Engineer: Which surface does this antibody Fv cover?

Analyst: A mostly helical face of a DUF465 domain-containing protein from Sphingomonadales, where acidic side chains border hydrophobic ones. Every structure and binding outcome here is computed, not measured.

Engineer: The target sequence is: MSELGHDLHALFPAQREILHALKLESAHYRFLADRHHELAQQISRIEGGLDAASDDRLEDLKKQRLTLLDEVAEMIADRQDV

The starting binder is: VH: QVELVQSGAEVKKPGESLKISCKGSGYNFAKSSIGWVRQAPGKGLEWMGIIYVRYSLIRYSPSFQGQVTISADKSISTAYLQWSSLKASDTAMYYCARRITYPRRRAFGYWGQGTLVTVSS VL: DIALTQPASVSGSPGQSITISCTGTSSDVIRLDLVSWYQQHPGKAPKLMIYEVSKRPSGVSNRFSGSKSGNTASLTISGLQAEDEADYYCSSSADPLQPGVFGGGTKLTVL

HC and LC mark the binder's heavy and light chains, each numbered sequentially. Suppose we introduce HC Y55F/L57K. What happens to binding?

Analyst: Predicted binding falls sharply. In CDR-H2, HC Y55 lies against target K63, L66 and T67 and hydrogen-bonds to D70, while HC L57 covers target K63, Q64 and T67. The variant has no reliable pose, but losing the hydroxyl and putting lysine beside lysine could both hurt.

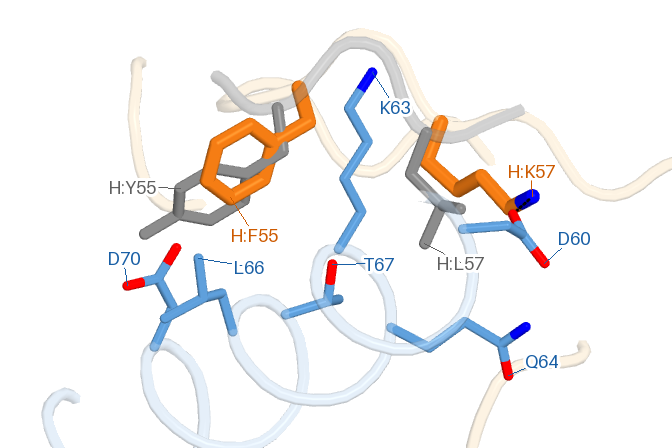
HC Y55F/L57K near target K63, T67 and D70, with old side chains gray, new ones orange and target residues blue. Here and below, any dashes link polar atoms that lie close in one sampled model; the description keeps to bonds found in a majority of the models.

Engineer: Would HC L57W/R59E lose grip on the target?

Analyst: Yes, its modelled grip loosens. Both original residues touch target Q64, and their replacements cannot be placed with confidence. Tryptophan may be too bulky, or glutamate may repel target D60.

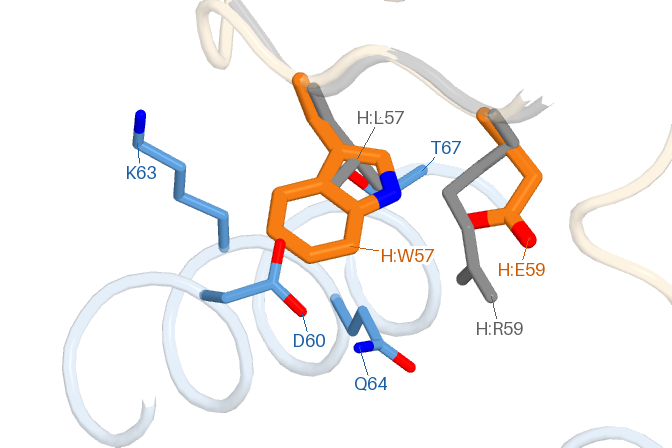
HC L57W/R59E laid onto the earlier pose, near target D60 and Q64.

Engineer: Claim: HC R105P/R106G and the start bind about equally. True or false?

Analyst: False; the variant is predicted to bind better and becomes the current lead. These CDR-H3 arginines give up salt bridges to target D78 and E71. In a shifted pose, the proline rests on target H28 and M75, and the glycine grazes H28. Compact packing may suit this spot better than long charged side chains, though neither swap is isolated.

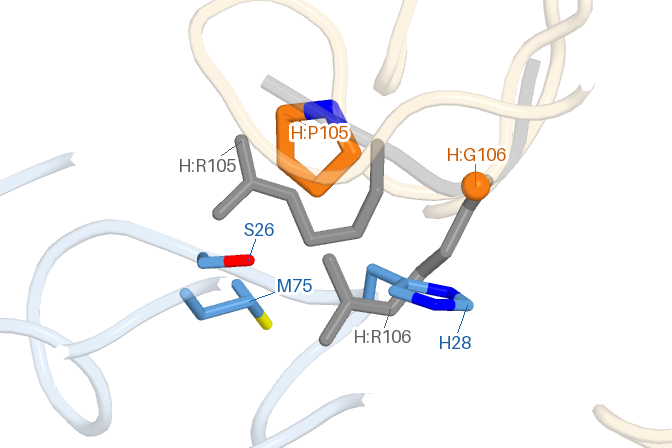
HC R105P/R106G near target H28 and M75, with the old binder laid onto the new pose.

Engineer: True or false: adding HC R59Y/LC P96Y makes a weaker binder.

Analyst: True, far weaker in the prediction. HC R59 only brushes target Q64, but LC P96 nestles among target F31, L32, R35 and L68. Tyrosine might overcrowd that site, though no dependable pose shows it.

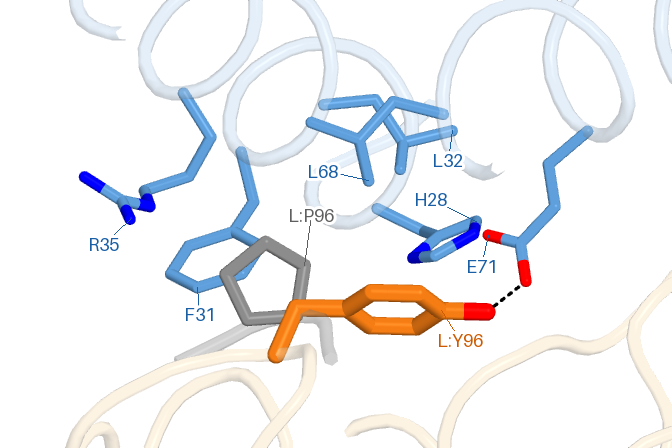
LC P96Y among target F31, L32, R35 and L68.

Engineer: Does HC G106Y/LC L34F weaken the interaction?

Analyst: No, computed binding is essentially unaffected, and the current lead stays. HC Y106 reaches target F31, and LC F34 keeps leucine's contacts with target A27, H28 and F31. Lost LC hydrogen bonds to target E25 and S26 may offset the added packing.

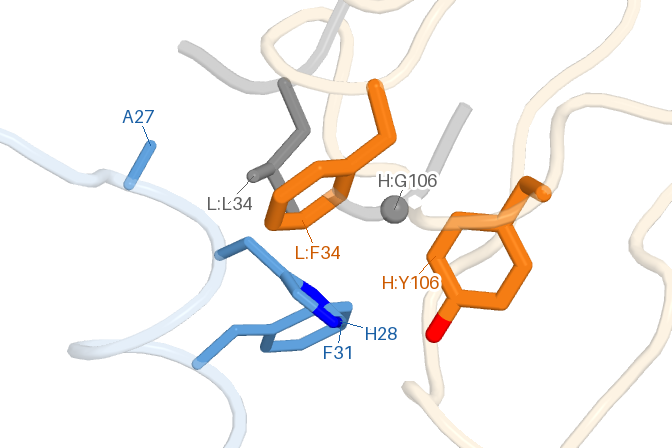
HC G106Y/LC L34F beside target A27, H28 and F31.

Engineer: How does HC I100T stack up against the current lead?

Analyst: Ahead in predicted binding, so it is carried forward. Neither side chain holds a target contact, but HC R59 gains a salt bridge to target D60 and packing against Q64. The effect is presumably indirect, perhaps through loop shape.

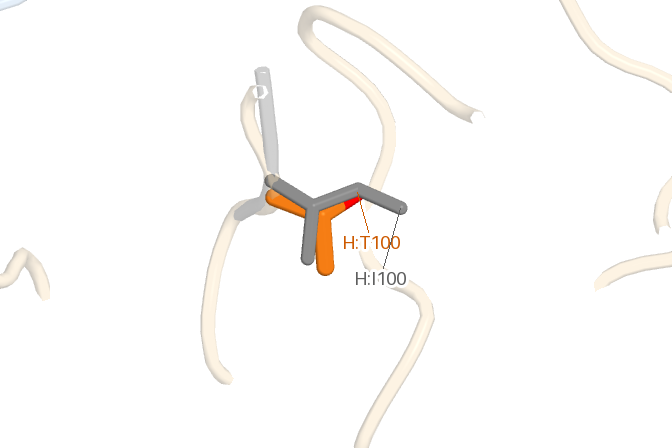
HC I100T, with no target residue close enough to draw.

Engineer: What happens to binding with HC P105Q/LC D33F?

Analyst: It is expected to drop steeply. In the current lead, HC P105 sits on target H28 and M75, and LC D33 on target A27. The variant's pose is too uncertain to explain the drop.

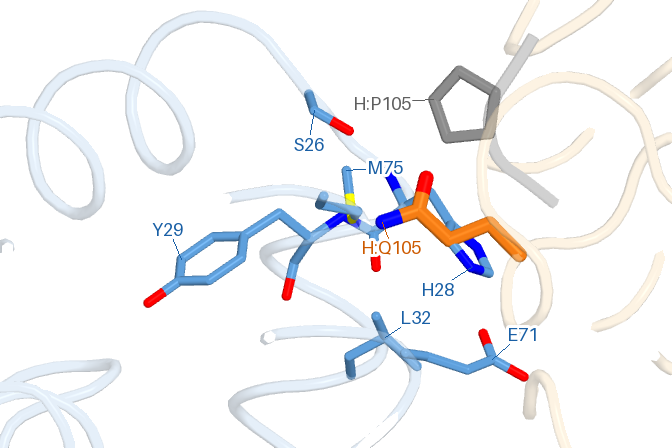
HC P105Q laid onto the earlier pose, near target H28 and M75.

Engineer: Would HC Y102F/G106E lose grip?

Analyst: Yes, its predicted grip loosens. HC Y102 leans on target D78, which phenylalanine scarcely reaches. Glutamate finds no steady partner where glycine grazes target H28, and HC P105 loses target M75. An unpaired charge may unsettle the loop.

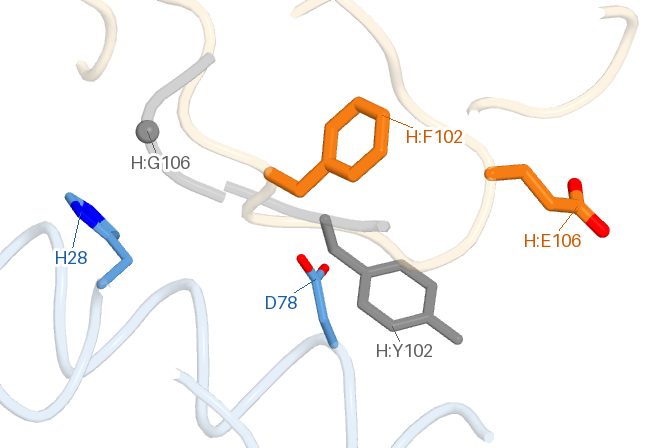
HC Y102F/G106E with target H28 and D78.

Engineer: Claim: HC P105R/LC A94L binds about as well as the current lead. True or false?

Analyst: False; it is modelled to bind far worse. Arginine keeps target M75 but loses H28, while leucine, like alanine, only skims target F31. LC L34 also loses target A27 and F31, suggesting a poorer fit across that patch.

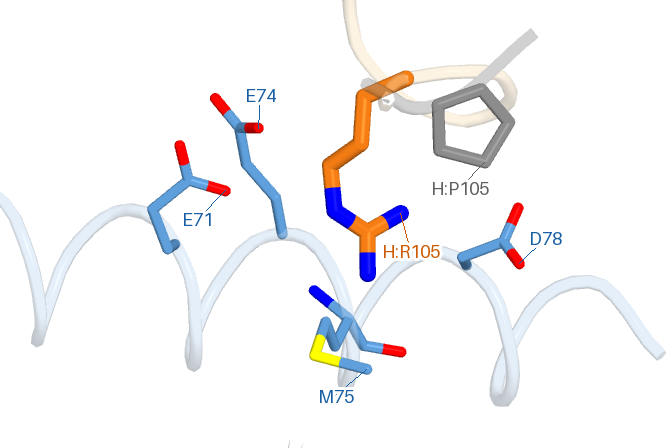
HC P105R near target E74, M75 and D78, with the old binder laid onto the new pose.

Engineer: True or false: HC R59L makes a weaker binder.

Analyst: True, as computed. Arginine's salt bridge to target D60 disappears, and leucine hardly reaches Q64. A polar partner for that aspartate seems useful.

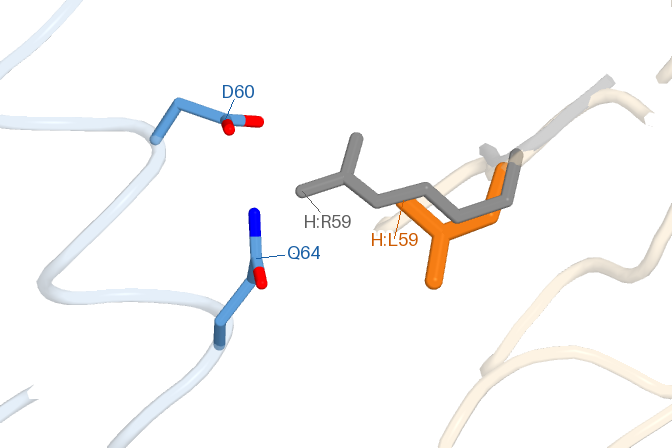
HC R59L beside target D60 and Q64.

Engineer: Does HC T100I/LC A94D weaken the interaction?

Analyst: Yes, the predicted interaction weakens. HC position 100 still has no steady contact, and LC position 94 still just brushes target F31, but packing on target Q64, E74 and M75 is lost elsewhere. Undoing the threonine probably costs something, as might a charge beside phenylalanine.

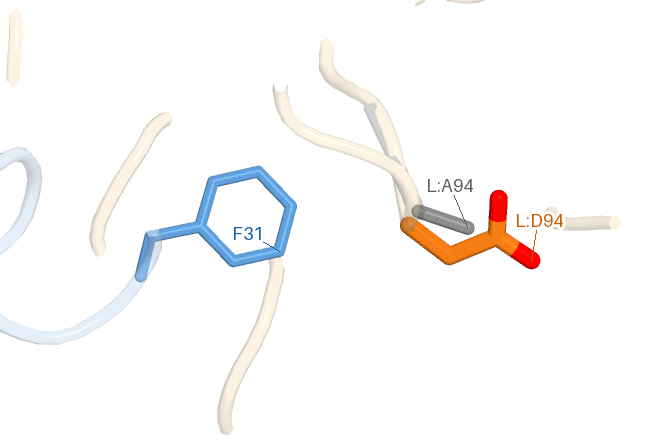
LC A94D beside target F31.

Engineer: How does HC G106T/LC L97M compare with the current lead?

Analyst: Behind it in modelled binding. Methionine keeps leucine's contacts with target Q64, T67 and L68. Threonine presses on target H28 more than glycine does, while HC P105 loses target H28 and M75, so it may displace its neighbour.

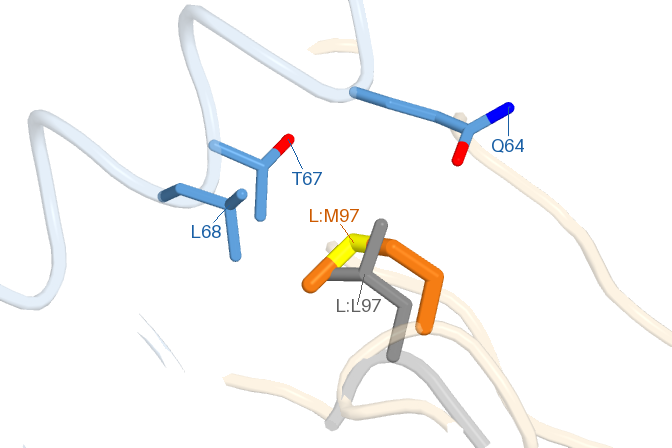
LC L97M with target Q64, T67 and L68.

Engineer: Suppose we introduce HC R59H/LC L97S. What happens?

Analyst: Predicted binding increases, making this the current lead. Histidine trades the salt bridge to target D60 for a hydrogen bond and stays against Q64. Serine gives up most of leucine's packing, while HC Y55 gains a backbone hydrogen bond to target K63 and LC A94 settles on target F31. Smaller side chains may let the binder seat differently.

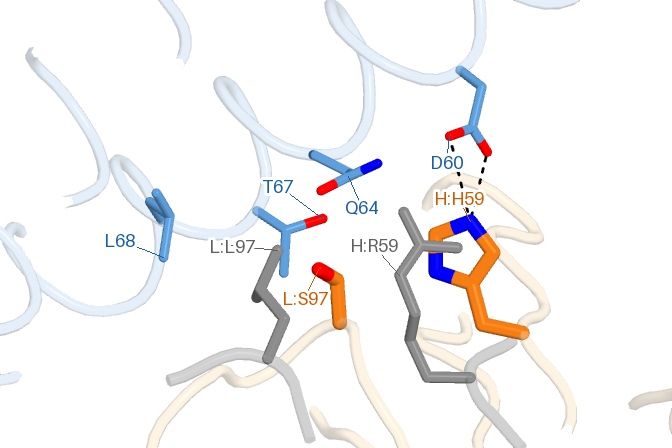
HC R59H/LC L97S near target D60, Q64, T67 and L68.

Engineer: Would HC L57D/Y102R lose grip?

Analyst: Yes, its computed grip loosens greatly. Arginine adds a salt bridge to target D78, where tyrosine only packs. Aspartate keeps leucine's contacts and hydrogen-bonds to target T67, but lies close to target D60, and HC Y55 loses target K63. Repulsion between the acids plausibly outweighs the gains.

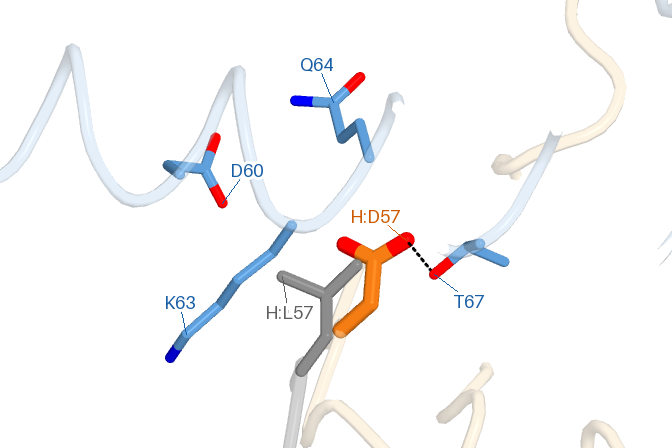
HC L57D near target D60, K63, Q64 and T67.

Engineer: Claim: HC H59R and the current lead bind about equally. True or false?

Analyst: False; the variant is predicted to bind worse. Arginine restores the salt bridge to target D60 but lacks histidine's packing on Q64. With LC S97 present, histidine appears to serve both partners better.

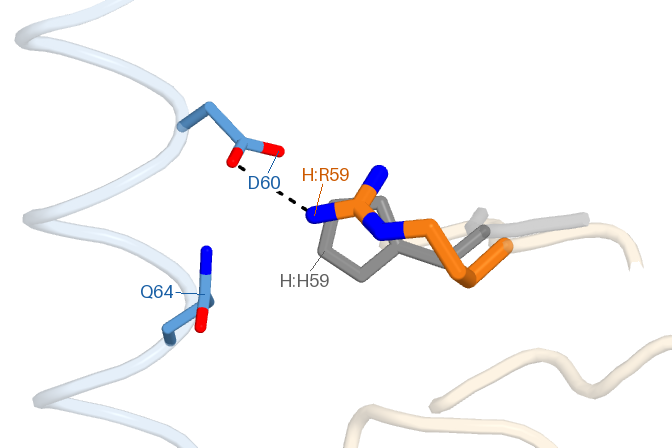
HC H59R beside target D60 and Q64.

Engineer: True or false: HC R104Y makes a weaker binder.

Analyst: True, modelled binding weakens. Neither residue steadily touches the target, yet HC H59 loses its hydrogen bond to target D60, and LC contacts around target F31 rearrange. The contacts offer no direct cause.

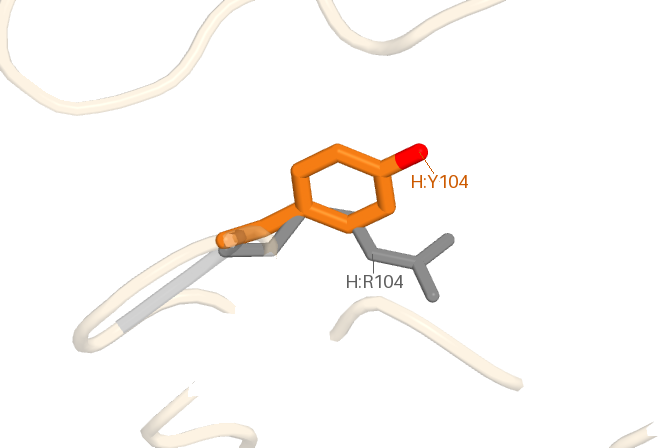
HC R104Y, with no target residue close enough to draw.

Engineer: Which design is best overall?

Analyst: The one carrying HC R59H/I100T/R105P/R106G and LC L97S. It is predicted to bind far better than the start, with a confidently modelled interface. Its sequence is: VH: QVELVQSGAEVKKPGESLKISCKGSGYNFAKSSIGWVRQAPGKGLEWMGIIYVRYSLIHYSPSFQGQVTISADKSISTAYLQWSSLKASDTAMYYCARRTTYPRPGAFGYWGQGTLVTVSS VL: DIALTQPASVSGSPGQSITISCTGTSSDVIRLDLVSWYQQHPGKAPKLMIYEVSKRPSGVSNRFSGSKSGNTASLTISGLQAEDEADYYCSSSADPSQPGVFGGGTKLTVL

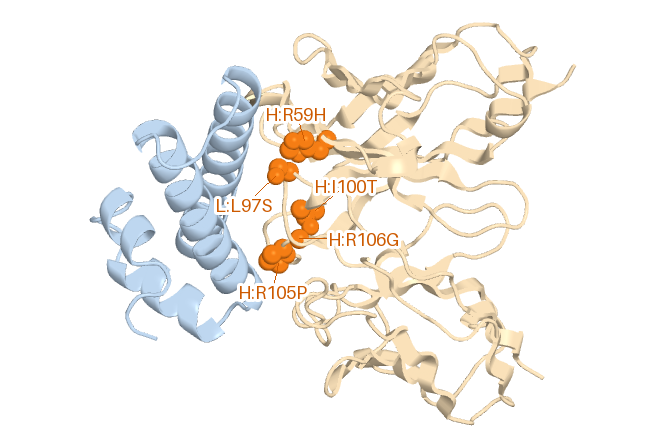
The final complex, target pale blue and binder pale orange, with side chains that differ from the start as orange spheres.

Engineer: What does this target want from a binder?

Analyst: The predictions favor polar partners for its acids and compact packing nearby. In the best design, HC Y52, R54 and Y55 surround target D70, HC R99 pairs with target E71, and HC Y102 rests on target D78. LC L34 covers target A27, H28 and F31, LC D95 pairs with target R35, and LC P96 lies against target L68.

They also favor histidine at HC 59 for target D60 and Q64, alongside a small serine at LC 97; proline and glycine together at HC 105 and 106, near target H28 and M75; and leucine at HC 57. HC T100 and R104 matter without steady contacts. Paired swaps suggest avoiding charge at HC 57, long side chains at HC 105 and bulk at LC 96. An extra salt bridge does not guarantee better predicted binding.